# A Nanobody on a Helical Face of a SEC-C Domain Protein

## The starting design and how it sits

The target is a SEC-C domain-containing protein from Bacillota; the SEC-C motif is a short, cysteine-rich, metal-binding motif. The binder is a nanobody, a single antibody domain that reaches its target through three loops, CDR1 to CDR3. All structures and outcomes described here were computed, not measured. Residues are numbered sequentially along each chain as shown.

Target sequence: MAIYNDWQNLVENLTEEQSDYFRREYYDKEEALYKVVLGMYPKPLEGRFDQLCDEYDFEPVMFCGFIDGINSSLKTPYEMKKIRINSRLKFELDYEALYYNMLEAKADWLYNLPEWDAILSSEQRRAIVRKRNEEKRAVSTKIDRNAPCPCGSGKKYKKCCGANV

Starting nanobody sequence: QVQLQESGGGLVQAGGSLRLSCAVSGSVSRIIAMGWYRQAPGKQREFVASITSRGNIKYRDSVKGRFTISRDNAKNTVYLQMNSLKPEDTAVYYCNARDYRGAPGFRIEVYWGQGTQVTVSS

The two are predicted to dock like this:
Amino acid sequence: MAIYNDWQNLVENLTEEQSDYFRREYYDKEEALYKVVLGMYPKPLEGRFDQLCDEYDFEPVMFCGFIDGINSSLKTPYEMKKIRINSRLKFELDYEALYYNMLEAKADWLYNLPEWDAILSSEQRRAIVRKRNEEKRAVSTKIDRNAPCPCGSGKKYKKCCGANV
Amino acid sequence: QVQLQESGGGLVQAGGSLRLSCAVSGSVSRIIAMGWYRQAPGKQREFVASITSRGNIKYRDSVKGRFTISRDNAKNTVYLQMNSLKPEDTAVYYCNARDYRGAPGFRIEVYWGQGTQVTVSS
Repeated sequence: MAIYNDWQNLVENLTEEQSDYFRREYYDKEEALYKVVLGMYPKPLEGRFDQLCDEYDFEPVMFCGFIDGINSSLKTPYEMKKIRINSRLKFELDYEALYYNMLEAKADWLYNLPEWDAILSSEQRRAIVRKRNEEKRAVSTKIDRNAPCPCGSGKKYKKCCGANV
Repeated sequence: QVQLQESGGGLVQAGGSLRLSCAVSGSVSRIIAMGWYRQAPGKQREFVASITSRGNIKYRDSVKGRFTISRDNAKNTVYLQMNSLKPEDTAVYYCNARDYRGAPGFRIEVYWGQGTQVTVSS
């Protein structure tokens, strides 16, 4: 059985209150591991799944969650359902993508880590912030799908001129 | 951008039935739960029913046995079959969806629909 299924089941069954408590505990472990990952720049963190769990004090289910979170920032993402306790992992990162993904997740405890200073200059980080802000501005200038259609039909945009958007 | 669209509300006589639908559209990652809430005039919004993507179901006690929640994962759609309707079931019914996104600092986004009116006449 895939460890990823256990992670998905854990997340699906959290109550709103349990979610806040669990996120705080998870965030502490996640932050500590990101400090290690960034501090090793440019060398990738690597090892067996179970050995990394032991070394960095992660339960296997939570470590699978960490991999799921960093996956879109890896040069070659893993197929999460194929990860096993004895899988060999190597976290070869696209660091600009990682920084961008931390911004998208609003993970200020991660994108403000001082370990970033040795990886991306202040200018590079500001450029990524500007790029994200420009992309968000372009999305926000699109017509609200629920707003009245600008053609004057009286229909919502999504049911008129925007039906296939 | 994610949107939820409720449908199936309307006017029905006491003892009658309605079936609500809620479809999720837009850029979602993984809908892990969907549910129904309702709000009558002058009252606080209250939980009605929920279903997770793995099929775990919860109901408000006052609707248990009369309402049935179900889902179609392929369509990201949740349904609420409401039987034996009573005037006290009159409310605006809202659906919500919880969307899990794998990310640094993982996120669960919660989206709400605009609501559909259910009116039960005596």

The modeled site is mostly helical. From CDR1, the binder's Ile32 packed against the target's Val11 and Glu12. From CDR2, Ser53 hydrogen-bonded to Glu12, while Arg54 hydrogen-bonded to Asn9 and lay against Glu12. CDR3 did most of the work. Its Tyr100 packed on the target's Trp7 and Val11 and hydrogen-bonded to Trp7 and Asp68. Phe106 filled a pocket lined by Trp7, Phe22, Arg23 and Tyr26, and Pro104 rested on Tyr34, Asn101 and Met102. Ile108 met Val11, and the side chain of Arg107 hydrogen-bonded to the backbone of Ala105, although the target's Arg23 and Lys106, of like charge, were close by.

Each candidate below was built from the incumbent, the best design up to that point, and compared with it.

## Ala103 to Gly

This CDR3 substitution was computed to be neutral, and the incumbent stayed. Ala103 had only light contact with the target's Glu30, Asp68, Gly69 and Ala105. Glycine kept all of these but Ala105. Elsewhere, the binder's Arg30 gained a hydrogen bond to Tyr4 and Arg107 lost its packing on Ala105. The likely reason for so little change is that a single methyl group had little to contribute here.

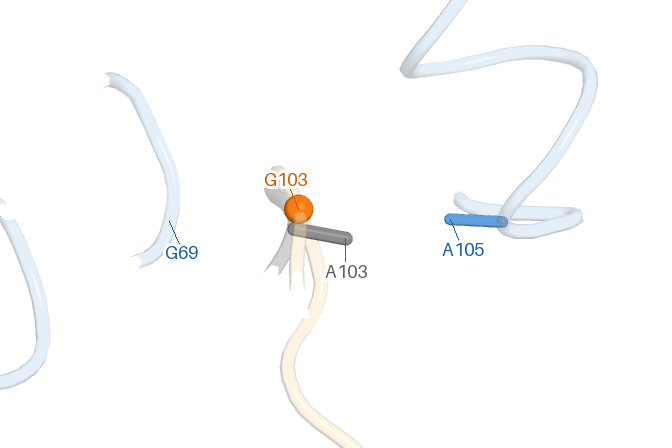
Ala103 to Gly near the target's Gly69 and Ala105, with the old side chain in gray, the new one in orange and target residues in blue. Throughout, dashed lines are the polar contacts of just the one model drawn; the text goes by what most predictions agree on, which may be fewer bonds.

## Ala103 to Tyr

The same position next received a large aromatic side chain, and the candidate was again predicted to be about equal to the incumbent, which was kept. Tyr103 packed on the target's Glu104 and Ala105, and the binder's Pro104 gained contact with Gly69. The added contact brought no computed benefit, and the contacts do not show why.

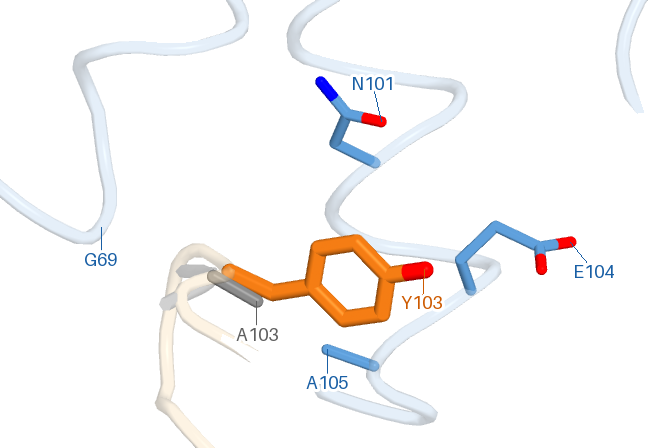
Ala103 to Tyr, with the target's Gly69, Asn101, Glu104 and Ala105.

## Arg30 to His with Pro104 to Asp

This candidate paired a CDR1 substitution with one in CDR3. It was expected to be a far weaker binder, so the incumbent stood. Arg30 had only grazed the target's Gln8, whereas Pro104 had packed on Tyr34, Asn101 and Met102. The model did not place the variant reliably, so its new contacts cannot be described. A plausible inference is that a charged aspartate suited the surface beneath Pro104 poorly, but the two changes were not separated.

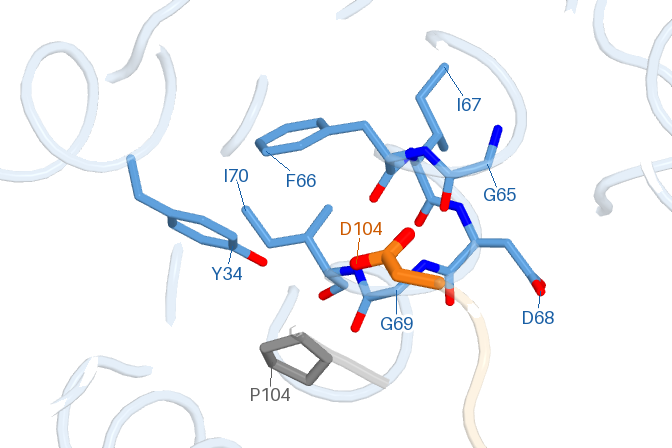
Pro104 to Asp, with the variant laid onto the earlier design's pose, near the target's Tyr34, Gly65, Phe66, Ile67, Asp68, Gly69 and Ile70.

## Tyr100 to Arg with Phe106 to Tyr

Two aromatic CDR3 residues were changed together, and the pair was computed to be unfavorable; the incumbent was retained. Tyr100 had combined packing on the target's Trp7 and Val11 with hydrogen bonds to Trp7 and Asp68. Phe106 had occupied the pocket of Trp7, Phe22, Arg23 and Tyr26. The variant's pose was uncertain. Losing the aromatic ring at position 100 may have cost packing, though Tyr106, which brought a polar hydroxyl to a largely nonpolar pocket, could share the blame.

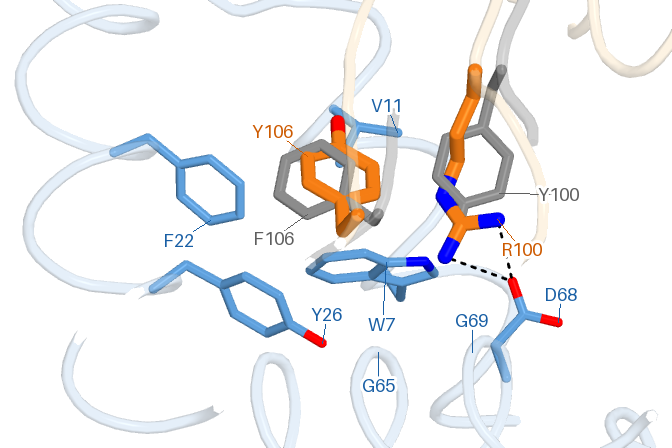
Tyr100 to Arg and Phe106 to Tyr, with the target's Trp7, Val11, Phe22, Tyr26, Gly65, Asp68 and Gly69.

## Arg54 to Lys

Exchanging one positively charged CDR2 side chain for another was predicted to leave binding essentially unchanged, and the incumbent remained. Arg54 had hydrogen-bonded to the target's Asn9 and packed on Glu12; Lys54 did both. The retained positive charge beside an acidic residue probably explains the tolerance.

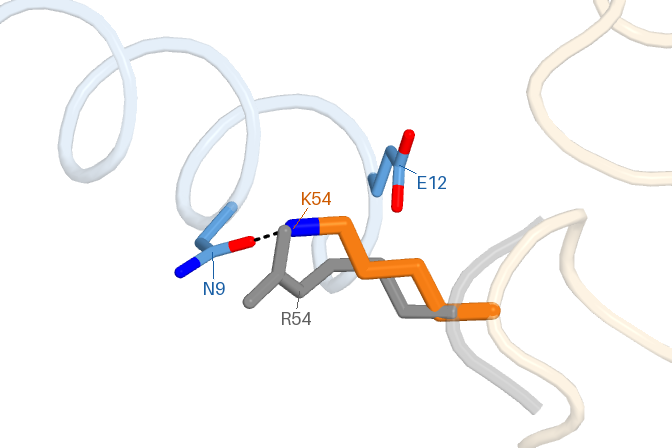
Arg54 to Lys beside the target's Asn9 and Glu12.

## Arg30 to Asn

With this CDR1 substitution alone, the computed outcome was level with the incumbent, which was not replaced. Both the original arginine and the new asparagine made only marginal contact with the target's Gln8. With so little contact at stake, the exchange of a charged side chain for a smaller neutral one presumably mattered little.

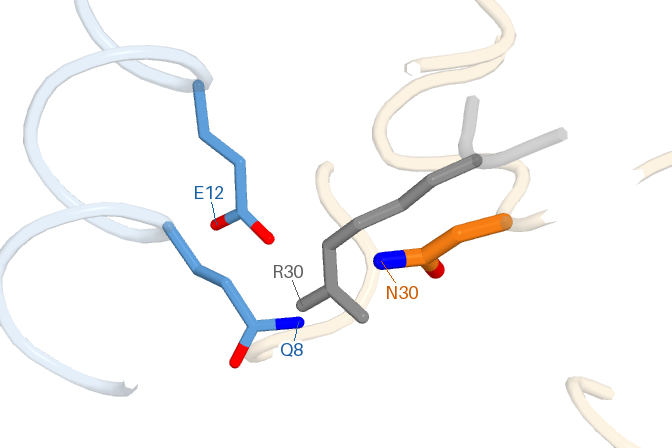
Arg30 to Asn, with the target's Gln8 and Glu12.

## Arg54 to Phe with Tyr100 to Phe

Here both CDR2 and CDR3 received phenylalanine. The candidate was expected to be a much weaker binder, and the incumbent was kept. Arg54 had supplied a hydrogen bond to the target's Asn9 and contact with Glu12; Tyr100 had supplied hydrogen bonds to Trp7 and Asp68 as well as packing. No dependable pose emerged for the variant. Phenylalanine's side chain cannot hydrogen-bond as either original could, which may underlie the loss, but the share of each substitution is unknown.

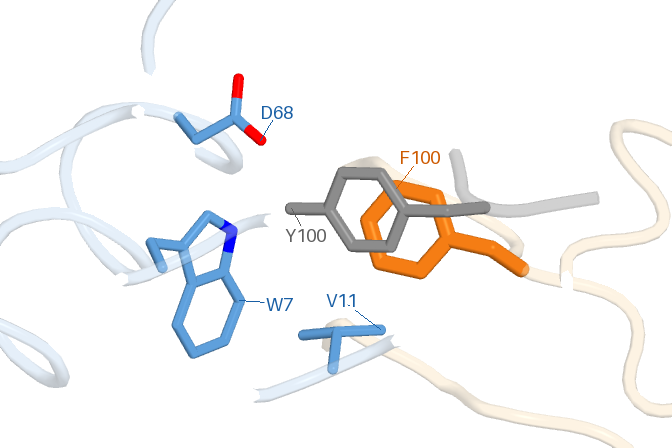
Tyr100 to Phe, with the target's Trp7, Val11 and Asp68.

## Gly102 to Arg with Ile108 to Lys

This CDR3 pair added two positive charges. It was computed to be strongly unfavorable, leaving the incumbent in place. Gly102 had lain lightly against the target's Asp68 and Gly69, and Ile108 had packed on Val11. The variant's arrangement could not be modeled with confidence. Replacing a nonpolar partner of Val11 with charged lysine is one likely source of trouble, but the bulky Arg102 cannot be excluded.

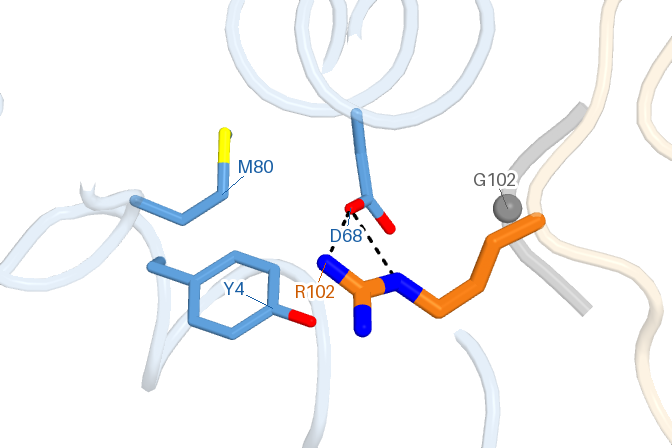
Gly102 to Arg, with the target's Tyr4, Asp68 and Met80.

## Ile32 to Val with Val110 to Asp

A slightly smaller CDR1 side chain was combined with a new acidic residue in CDR3. The candidate was expected to be a stronger binder and became the incumbent. Val32 kept its packing on the target's Glu12 but gave up Val11, while position 110 had no steady target contact before or after. Elsewhere, the binder's Thr52 came to pack on Glu12, and the backbone of Ile108 hydrogen-bonded to Arg23. These gains may have outweighed the lost contact, but neither substitution can be credited separately.

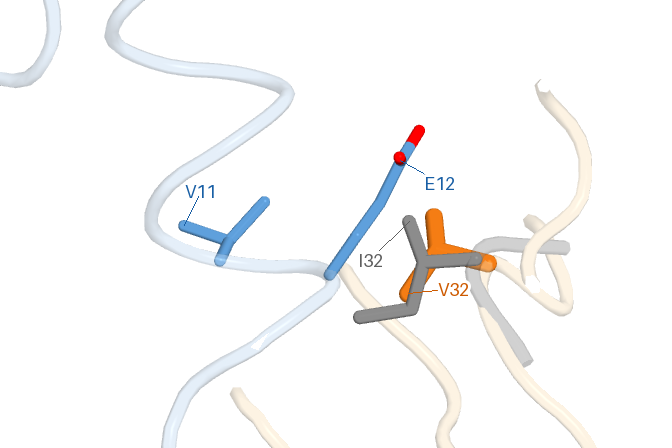
Ile32 to Val beside the target's Val11 and Glu12.

## Arg98 to Ser

Tested alone in the new incumbent, this CDR3 substitution was computed to be unfavorable and was not adopted. The side chain of Arg98 had hydrogen-bonded to the backbone of the target's Val11 and Leu14 and packed on Leu14. Ser98 held no steady contact. Phe106 did gain packing on Val11, and Arg107 a hydrogen bond to the backbone of Glu104, but Ile108 lost its bond to Arg23. Serine is probably too short to replace what arginine provided.

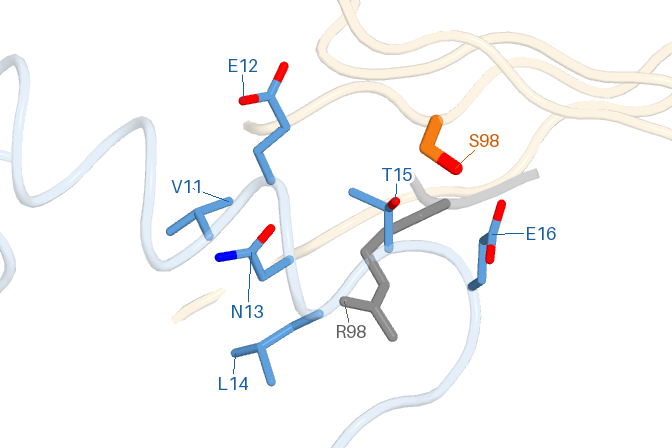
Arg98 to Ser, with the target's Val11, Glu12, Asn13, Leu14, Thr15 and Glu16.

## Val32 to Ile with Tyr100 to Phe

This candidate restored the original isoleucine in CDR1 and removed a hydroxyl in CDR3. It was predicted to bind less well, and the incumbent held. Ile32 regained the target's Val11 alongside Glu12. Phe100 still packed on Trp7 and Val11 but lost the hydrogen bonds to Trp7 and Asp68. New packing of Pro104 on Leu98 and Ile108 on Phe22 did not compensate. The missing hydroxyl is a reasonable suspect, though the change at position 32 may also have contributed.

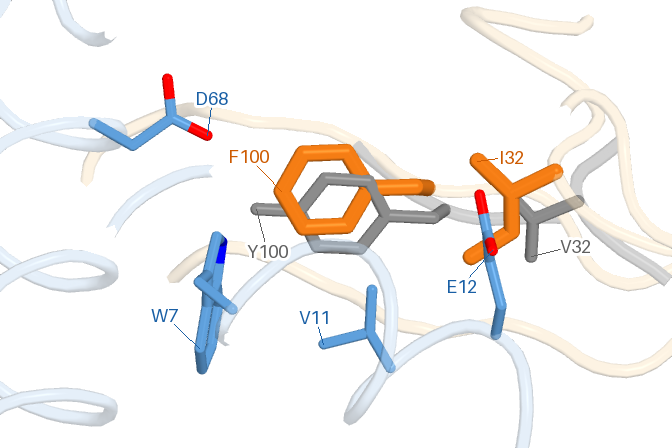
Val32 to Ile and Tyr100 to Phe, with the target's Trp7, Val11, Glu12 and Asp68.

## Val28 to Phe with Phe106 to Met

An enlarged CDR1 side chain accompanied an exchange of phenylalanine for methionine in CDR3. The pair was computed to be favorable and became the incumbent. Position 28 touched nothing steadily in either form. Met106 kept the packing on the target's Trp7, Phe22 and Tyr26, added Tyr27, and preserved its backbone hydrogen bond to Tyr27. Arg54 also gained a hydrogen bond to the backbone of Asn5, and Pro104 packed on Leu98. Methionine's flexible, nonpolar side chain seems to suit this pocket, but the effect of Phe28 was not isolated.

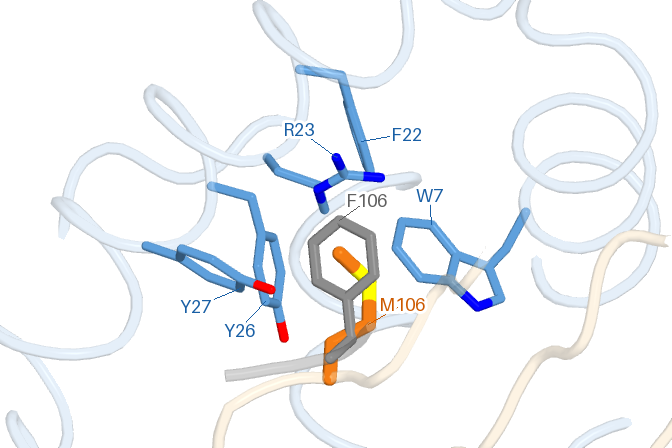
Phe106 to Met among the target's Trp7, Phe22, Arg23, Tyr26 and Tyr27.

## Arg98 to Gln

A second replacement for Arg98, again made alone, was expected to be a far weaker binder, so the incumbent stayed. Gln98 lost the side-chain hydrogen bonds to the backbone of the target's Val11 and Leu14, along with the packing on Leu14. Arg54 exchanged its bond to the backbone of Asn5 for packing on Asn9. Glutamine is polar but shorter than arginine and uncharged, which may be why it failed to hold the contacts, as serine had.

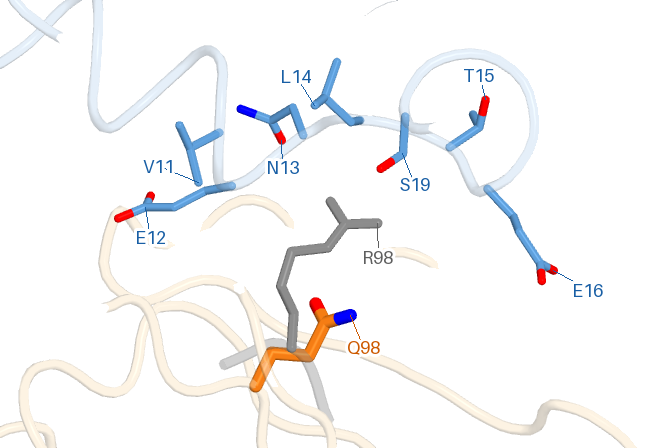
Arg98 to Gln, with the target's Val11, Glu12, Asn13, Leu14, Thr15, Glu16 and Ser19.

## Gly102 to Pro

This single CDR3 substitution was predicted to improve binding, and the candidate became the incumbent. Gly102 had only skimmed the target's Asp68 and Gly69, whereas Pro102 packed on Asp68. There were costs: Gly105 lost a backbone hydrogen bond to Tyr27, and Arg107 its packing on Ala105. Proline's added bulk, without added charge, plausibly made better use of this spot.

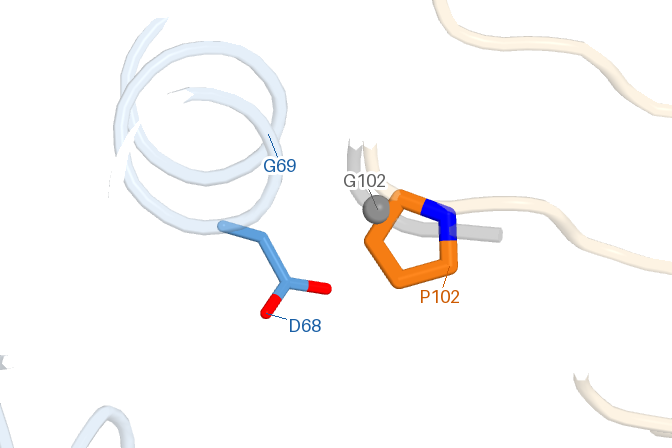
Gly102 to Pro beside the target's Asp68 and Gly69.

## Arg54 to Thr with Tyr100 to Phe

This pair was computed to be strongly unfavorable, and the incumbent was retained. Arg54 had packed on the target's Gln8, hydrogen-bonded to Asn9 and formed a salt bridge with Glu12. Thr54 kept hydrogen bonds to Asn9 and Glu12 but, being uncharged, could not form the salt bridge. Phe100 kept its packing on Trp7 and Val11 but lost the bonds to Trp7 and Asp68. Both losses may have contributed.

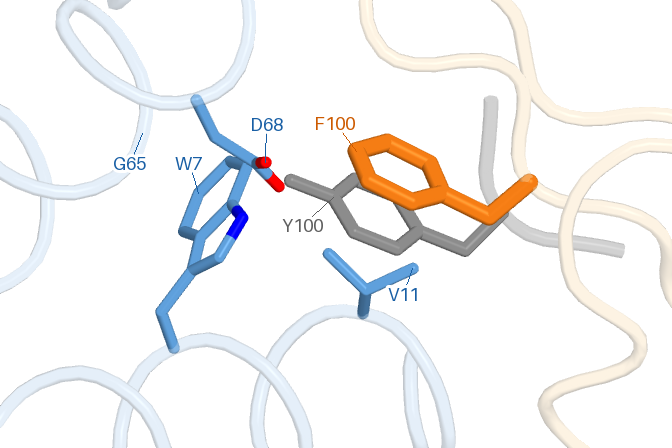
Tyr100 to Phe, with the target's Trp7, Val11, Gly65 and Asp68.

## The final design

The best design overall was the incumbent that carried Val32, Asp110, Phe28, Met106 and Pro102. It was expected to be a far stronger binder than the starting design, and its modeled interface was confident.

Final nanobody sequence: QVQLQESGGGLVQAGGSLRLSCAVSGSFSRIVAMGWYRQAPGKQREFVASITSRGNIKYRDSVKGRFTISRDNAKNTVYLQMNSLKPEDTAVYYCNARDYRPAPGMRIEDYWGQGTQVTVSS

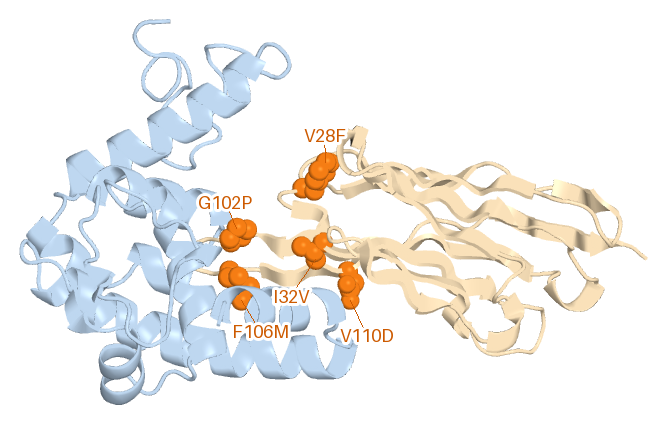
The whole final complex, with the target in pale blue, the binder in pale orange and the side chains that differ from the start as orange spheres.

## What this target wants from a binder

The predictions favor a CDR3 that covers the target's helices with nonpolar groups and a few well-placed polar ones. Arginine at position 98 has the clearest support: serine and glutamine, each tested alone, both lost its contacts with the target's Val11 and Leu14. Tyrosine at 100 appears valuable for joining an aromatic ring to hydrogen bonds with Trp7 and Asp68. Every candidate lacking it fared worse, though always alongside another substitution.

At position 106, a nonpolar side chain suits the pocket of Trp7, Phe22 and Tyr26, and methionine did well in company with Phe28. Proline at 102 is favored on its own evidence. Keeping Pro104 and a nonpolar Ile108 is prudent, since the candidates with charge there did badly, but each carried a second change.

In CDR2, position 54 wants a positive charge near the target's Glu12; lysine matched arginine, while phenylalanine and threonine appeared only in poor pairs. In CDR1, valine at 32 is favored tentatively. Positions 30 and 103 tolerated the single changes tried in the starting design, although Arg30 was modeled in the final complex with a hydrogen bond to Tyr4 and a salt bridge to Asp68, so that freedom may not persist. The main things to avoid are shortening or neutralizing Arg98, giving up the hydroxyl of Tyr100, and placing charge where the binder meets nonpolar target surface.